# Tuning a nanobody against ribonuclease H

The patch of ribonuclease H covered by this nanobody is mostly helical, with strand and loop residues alongside. It is rich in charged side chains, especially glutamates and lysines, with a few hydrophobic ones among them.

Target sequence: MLFNTRILIAGIPFAESEGTIVYTDGACFNNGQKGATAGVGVYWGPHHKDNVSRSLDGRQTNNRAEIHAAIIAIEQAKSKNIDKLVLYTDSEFLINSITKWIDGWKRRDWKLSTGKPVINKEDFEELDKALEGINVKWVYVRGHCGNPGNEAADRLANEGARSNVNGK

Starting nanobody: EVQLQASGGGLVQPGGSLRLSCAASGIDISKFRMSWYRQAPGKQREVVATILIGGITLYQDSVEGRFTISRDMAKNTVYLQMNSLKPEDTAVYFCNALGVSSSPGNYWGQGTQVTVSS

Structure prediction before any mutation:
């Protein structure tokens, strides 16, 4: 059962029934520690050829994996001429960043109120670029609560994190 | 000054292979979304393969399984390995670097001709 569902639309508003659905998830073993390994999962449906399970290049953290899973899904949607995307994520960090914090970060030249830099600045700049030319509804789903699409994306992300082999 | 030097095109028979290279100067390719585009005579330029900043690759349906995009950070170079080439792959191929706000720009190399004879 979804505990808390949040919808944010990037671009022109649209009814959810008009959009194509995708689930994304990031995973990171030993997150925040030496030897952390992160992966991304993108789930379009059972046996879908565009499902993604990949290790993440660069810094290995869960939050970065969540952002990049979304970037991949959005770029895949654009390549298929999908103009209305409904993106499900269990990342409160990603949802809060997009819905609450990103405009403030941009106005403060990507600095926190403490003056320290936003850690995921470059990742969010890439997401921001990916969002050009597409309309996205962001939907929060609670992780590990029986949503089949979210569970499939979770499995793909964990498989990607275990591969320890960067992008193919 | 930013330069993207594309090379490796040529004439091949159907079923053959080519490897394109795009050597970049003036940018750090790890900060850019790197893509290969192609343009056949009388057609619009279309994206063929992309490697995202995070390293994940995307392919046009018609080339998936036959083409592989990769990058070498030490050489600041992007590659396109093209296998099982078909006459419909005949086009001028261009490399592209698309940046973000902190590393801005949209840069194009000059094209390299790929011709697959039928």

Residues are numbered sequentially along each chain, without an antibody numbering scheme. At the start, the binder's CDR2 loop lay across target Arg54, Asp57, Ile72 and Glu75, while CDR3 met target Glu125, Glu126 and Lys129. CDR1 and the framework added salt bridges.

All structures and binding outcomes here were computed by a model, not measured. Each trial made one change to the parent sequence, meaning the best design up to that point.

## 1. Leu52 to Val

Changing Leu52 to Val in CDR2 sharply decreased predicted affinity. The leucine had rested against target Ile72 and Glu75, and with valine the model could not place the binder reliably. Valine is shorter and branches next to the backbone, so it may have fitted this spot poorly.

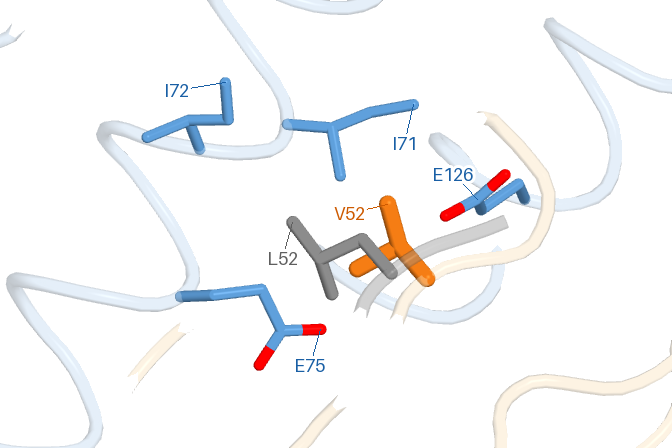
Leu52 to Val, with the old side chain in gray, the new one in orange, and target Ile71, Ile72, Glu75 and Glu126 in blue. The close-ups each come from a single predicted structure, whose polar contacts are dashed; the discussion ignores those that don't recur across predictions.

## 2. Ser102 to Val

With Ser102 changed to Val in CDR3, computed binding went down steeply. Serine had hydrogen-bonded to target Glu125 through side-chain and backbone contacts, whereas the variant had no dependable pose. Valine lacks a hydroxyl to offer a carboxylate, which could explain the loss.

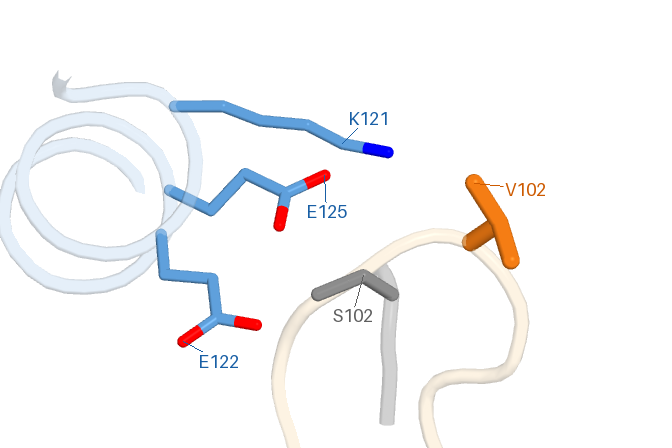
Ser102 to Val, beside target Lys121, Glu122 and Glu125.

## 3. Gly55 to Asn

Gly55 to Asn, in CDR2, scored far below the parent sequence. The glycine had only grazed target Asp57, yet replacing it left the binder's placement uncertain. So faint a contact does not explain the result, and the loop's shape may have mattered more.

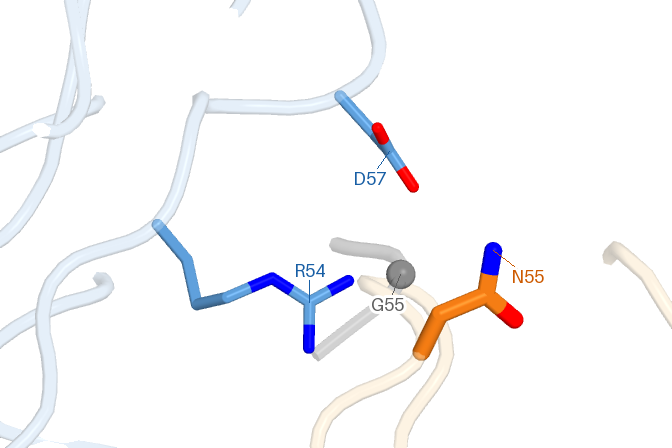
Gly55 to Asn, with target Arg54 and Asp57.

## 4. Ser102 to Gly

The modelled interface deteriorated when CDR3's Ser102 was changed to Gly. No trustworthy pose emerged to compare with serine's hydrogen bonding to target Glu125. Glycine adds no bulk, so crowding is an unlikely cause, leaving the missing hydroxyl or a looser loop as candidates.

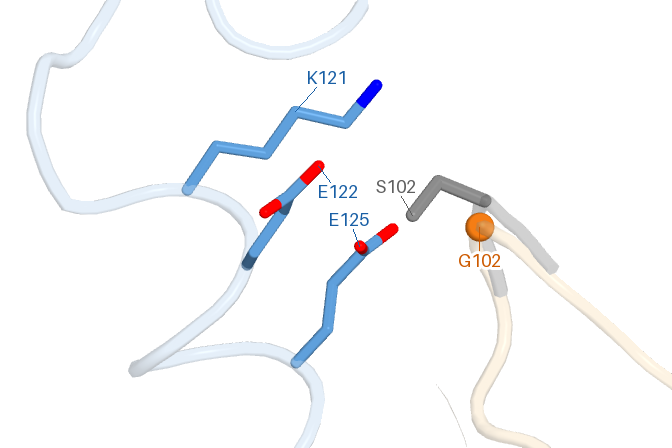
Ser102 to Gly, near target Lys121, Glu122 and Glu125.

## 5. Val100 to Pro

Val100 to Pro, in CDR3, was predicted to bind much worse. Valine had lain against target Glu125 and Glu126, and the proline variant found no convincing position. Proline restricts the backbone and removes its amide hydrogen, possibly distorting the stretch of loop facing this helix.

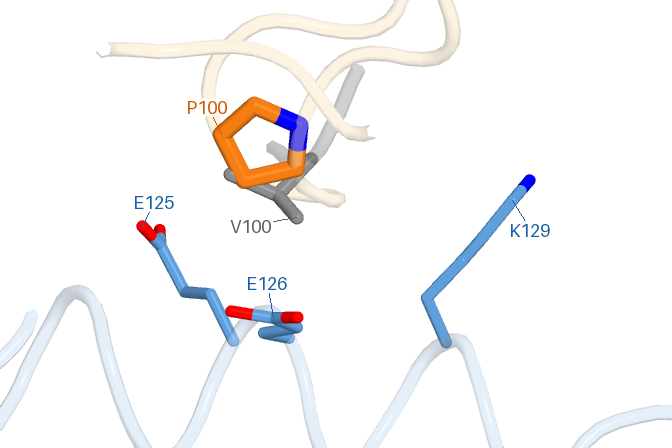
Val100 to Pro, shown with target Glu125, Glu126 and Lys129.

## 6. Leu98 to Ile

Predicted affinity decreased greatly on changing Leu98 to Ile in CDR3. Leucine had leaned on target Lys129, but the variant's pose was too uncertain to read contacts from. These residues are isomers, which suggests a problem of shape, perhaps isoleucine's branch beside the backbone.

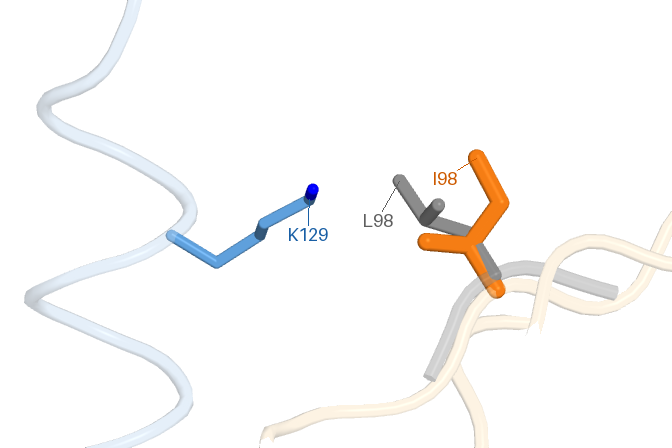
Leu98 to Ile, next to target Lys129.

## 7. Leu52 to Pro

Leu52 to Pro, in CDR2, scored below the parent sequence. Proline kept leucine's contact with target Ile72 but lost the one with Glu75, and over in CDR3, binder Ser101 stopped packing against target Glu125. The compact ring apparently covered only part of the surface that leucine had reached.

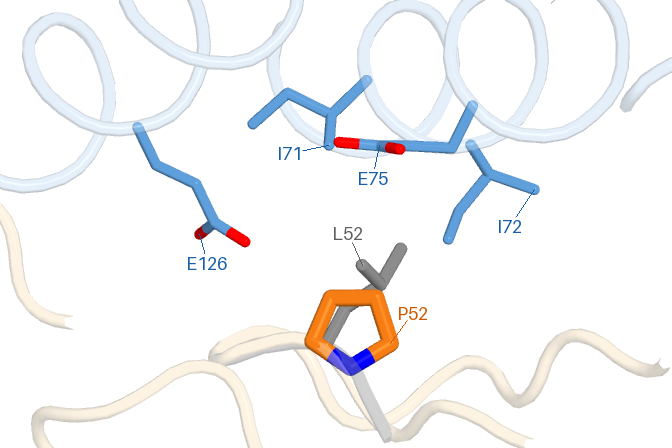
Leu52 to Pro, among target Ile71, Ile72, Glu75 and Glu126.

## 8. Gly54 to Lys

Changing Gly54 to Lys in CDR2 sent computed binding far down. The glycine's backbone had hydrogen-bonded to the backbone of target Asp57, and the variant could not be placed with confidence. Despite the acidic residue nearby, such a close approach of main chains probably left no room for lysine.

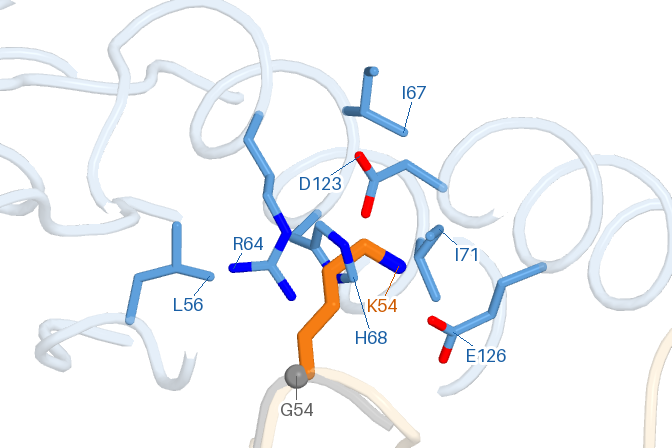
Gly54 to Lys, with the variant laid onto the earlier design's pose, amid target residues including Leu56, Arg64, His68 and Glu126.

## 9. Leu52 to Ile

The modelled interface deteriorated badly with Leu52 changed to Ile in CDR2. Leucine's packing against target Ile72 and Glu75 gave way to an unresolved binding mode. Isoleucine matches leucine in size but branches early like valine, hinting that shape mattered here beyond simple greasiness.

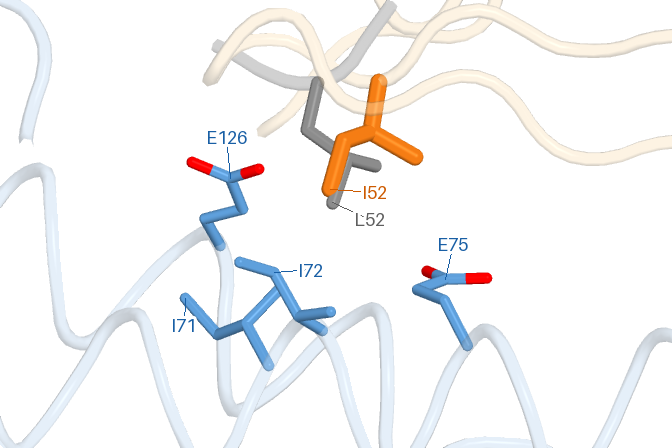
Leu52 to Ile, with target Ile71, Ile72, Glu75 and Glu126.

## 10. Gly99 to Ala

Gly99 to Ala, in CDR3, decreased predicted affinity. Glycine had brushed target Lys129, while alanine made no consistent contact. Its binder neighbours also suffered: Leu98 lost its packing against target Lys129, Ser101 its packing against target Glu125, and Ser102 its side-chain hydrogen bond to that glutamate. The added methyl group seems to have shifted the loop.

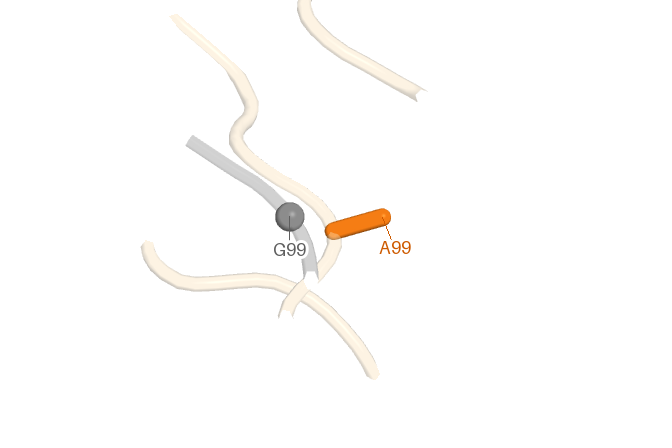
Gly99 to Ala, with no target residue close enough to be drawn.

## 11. Ser102 to His

The variant with Ser102 changed to His was predicted to bind far worse. Where serine had tied CDR3 to target Glu125, the model now settled on no clear arrangement. Histidine can form hydrogen bonds, but its bulky ring presumably could not reproduce the geometry of a small hydroxyl.

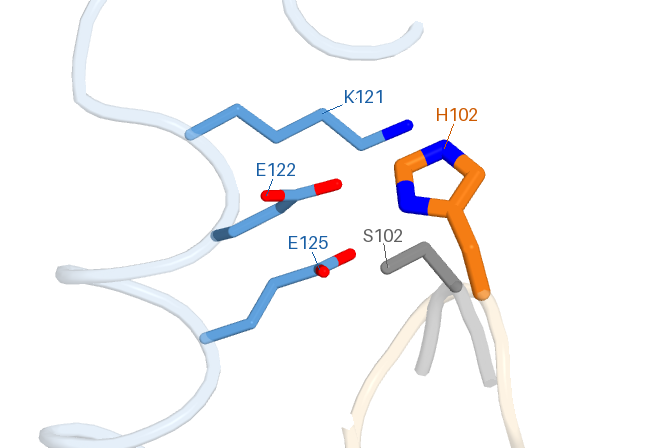
Ser102 to His, with the variant laid onto the earlier design's pose beside target Lys121, Glu122 and Glu125.

## 12. Gly55 to Ser

Computed binding went down heavily after Gly55 was changed to Ser in CDR2. Glycine had made just a glancing contact with target Asp57, and serine, like asparagine, left the pose in doubt. The loop may need backbone angles here that glycine adopts most easily. The starting design remained the parent sequence.

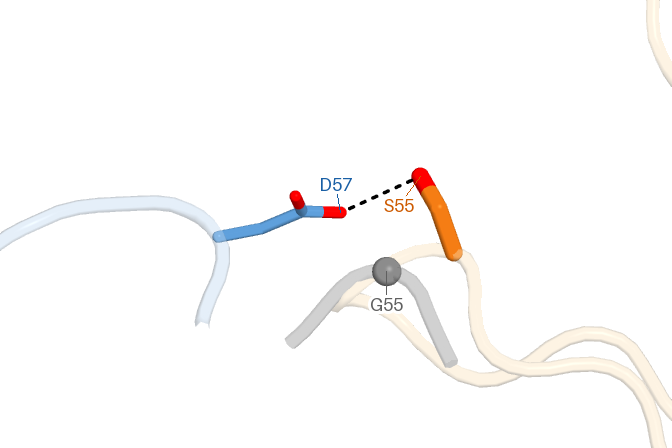
Gly55 to Ser, alongside target Asp57.

## 13. Thr57 to Gly

Changing Thr57 to Gly in CDR2 greatly increased predicted affinity, and this variant became the parent sequence. Threonine had made no lasting contact with the target, and glycine only skimmed target Arg54. The contacts do not account for so large a gain. One possibility is that a freer backbone let the neighbouring binder residues Ile56 and Leu58 settle more comfortably.

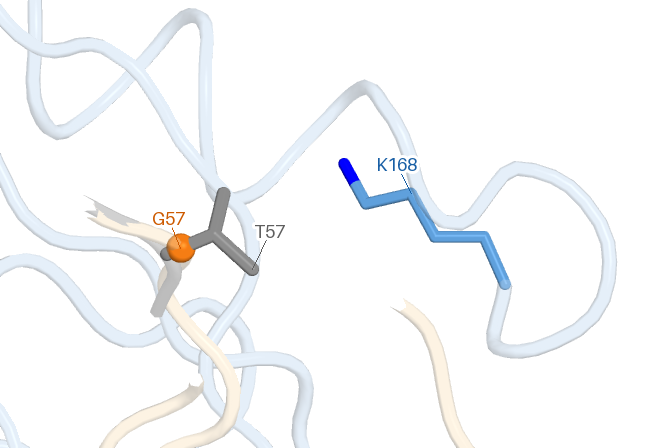
Thr57 to Gly, shown with target Lys168.

## 14. Leu52 to Ile

Leu52 to Ile, now made alongside Gly57, scored far below the parent sequence. In that parent, leucine packed against target Ile72. Isoleucine reached both Ile71 and Ile72, but binder Lys31 lost its salt bridge to target Glu122. The extra local contact may have come at the price of seating the rest of the binder less well.

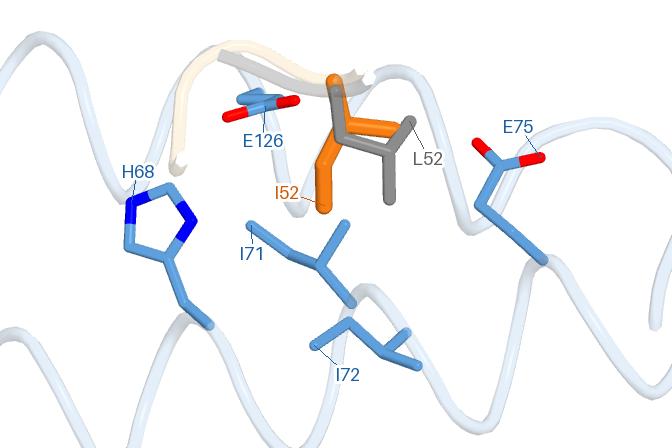
Leu52 to Ile, surrounded by target His68, Ile71, Ile72, Glu75 and Glu126.

## 15. Leu98 to Asn

With Leu98 changed to Asn in CDR3, the modelled interface improved, and the change was carried forward with Gly57. In the parent sequence, leucine had only a marginal contact with target Lys129. Asparagine hydrogen-bonded to that lysine, and binder Gly99 gained a backbone hydrogen bond to it as well. An amide oxygen is a natural partner for lysine's charged tip, which may be why asparagine suited this site better than a hydrocarbon side chain.

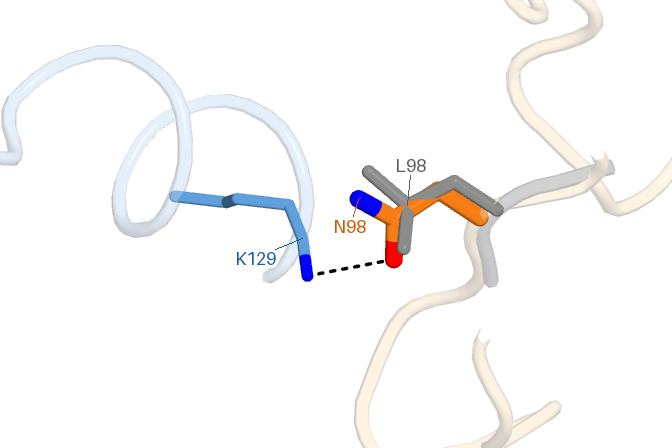
Leu98 to Asn, beside target Lys129.

## 16. Ser102 to Lys

Ser102 to Lys, in CDR3, brought a large decrease in predicted affinity. Serine had packed against target Glu122 and hydrogen-bonded to Glu125, whereas lysine scarcely reached target Asp109 and Glu125. Binder Val100 gained packing against target Lys129, but binder Asn98 and Gly99 lost their hydrogen bonds to it. A complementary charge apparently could not replace serine's close fit, and Ser102 stayed.

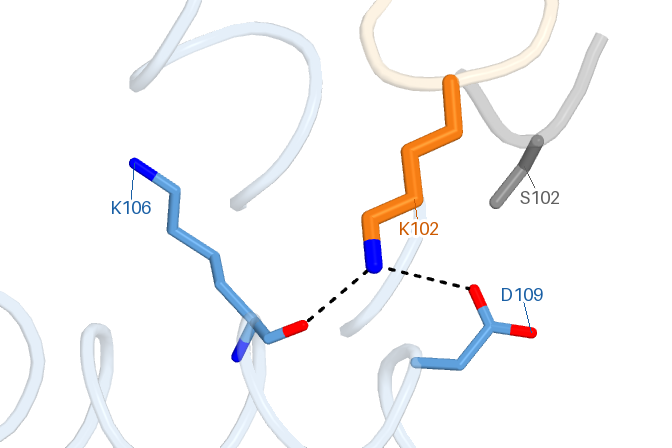
Ser102 to Lys, with the old binder laid onto the new pose, near target Lys106 and Asp109.

## 17. Ile53 to Leu

Computed binding went up when Ile53 was changed to Leu in CDR2, so leucine joined the parent sequence. Both residues packed against target Glu126 and made a backbone hydrogen bond to it.

The differences lay elsewhere. Binder Arg33 gained a salt bridge to target Glu126 and packing against Lys129, and binder Ser101 came to rest on target Glu125, although binder Asn98 lost its hydrogen bond to Lys129. Moving the side-chain branch outward may have let the surrounding loops fit this helix more closely.

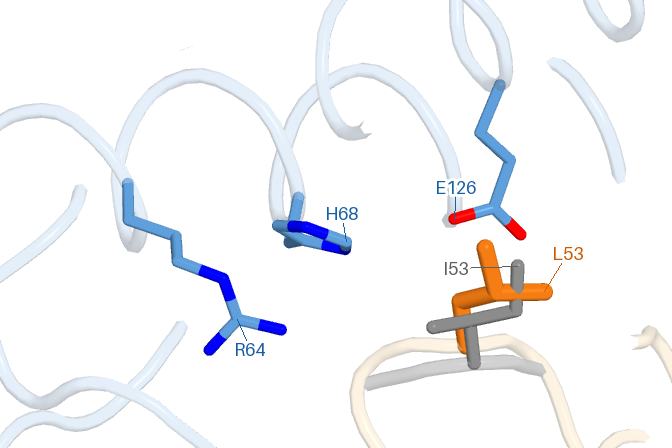
Ile53 to Leu, with target Arg64, His68 and Glu126.

## 18. Leu53 to Lys

Leu53 to Lys, in CDR2, was predicted to bind much worse and was not kept. Leucine's packing and backbone hydrogen bond with target Glu126 gave way to faint contacts with target Asp57, Arg64, Glu122 and Glu126.

Binder Arg33 no longer packed against target Glu75 or Lys129, and binder Ile56 traded target Val40 for Val52. New packing between binder Leu52 and target Glu75, and a backbone hydrogen bond from binder Gly55 to target Arg54, did not compensate. The pattern suggests that the binder shifted to accommodate a long, charged side chain.

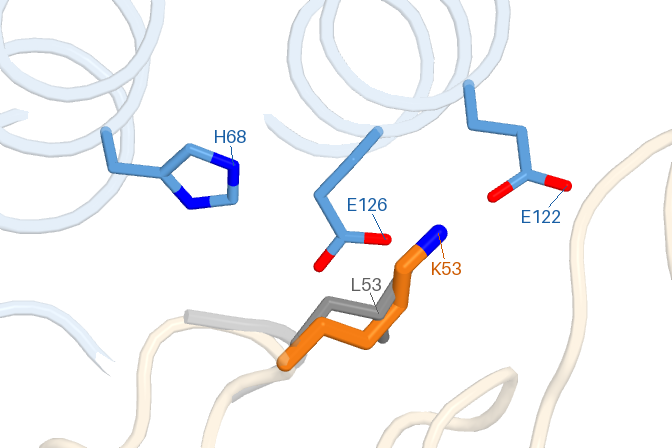
Leu53 to Lys, near target His68, Glu122 and Glu126.

## The resulting design

The best design combined Thr57 to Gly, Leu98 to Asn and Ile53 to Leu. It scored far above the starting nanobody, and its interface was predicted with confidence.

Final sequence: EVQLQASGGGLVQPGGSLRLSCAASGIDISKFRMSWYRQAPGKQREVVATILLGGIGLYQDSVEGRFTISRDMAKNTVYLQMNSLKPEDTAVYFCNANGVSSSPGNYWGQGTQVTVSS

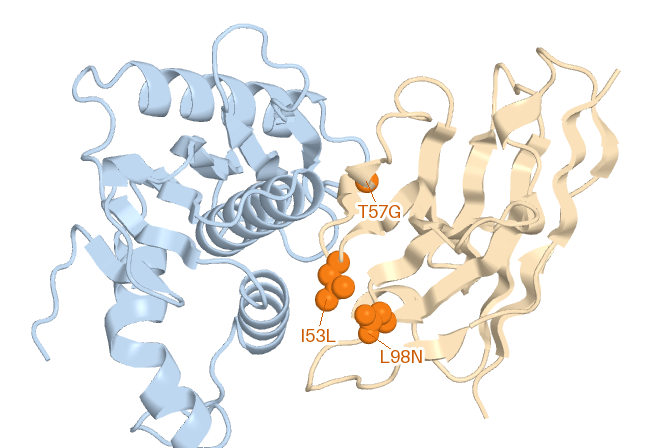
The whole final complex, with the target in pale blue, the binder in pale orange and the side chains that differ from the start as orange spheres.

## What this target wants from a binder

The predictions favored aliphatic side chains in CDR2: Leu52 against target Ile72, Leu53 against target Glu126, Ile56 across target Val40, Arg54 and Ile72, and Leu58 against target Glu75. Between them, glycine was preferred at binder positions 54, 55 and 57, with Gly54 bonding to the backbone of target Asp57.

In CDR3 they favored compact residues along the charged helix. Binder Gly99 hydrogen-bonded to target Lys129, Val100 and Ser101 lay against target Glu125, and Ser102 offered that glutamate its hydroxyl. Asparagine was preferred at binder position 98, although its own hydrogen bond did not persist in the final design.

Salt bridges completed the modelled interface, joining binder Lys31 to target Glu122, binder Arg33 to target Glu75 and Glu126, and framework Asp61 and Arg71 to target Lys49 and Asp57, respectively. These binder residues were never varied, so their importance is inferred from contacts alone.

The predictions argued against valine, isoleucine or proline at binder position 52, isoleucine at 98, proline at 100, replacing Ser102, and adding side chains to the loop glycines. Lysine at 53, 54 or 102 also lowered computed binding sharply despite the acidic residues nearby, suggesting that this surface rewards a close fit more than added positive charge.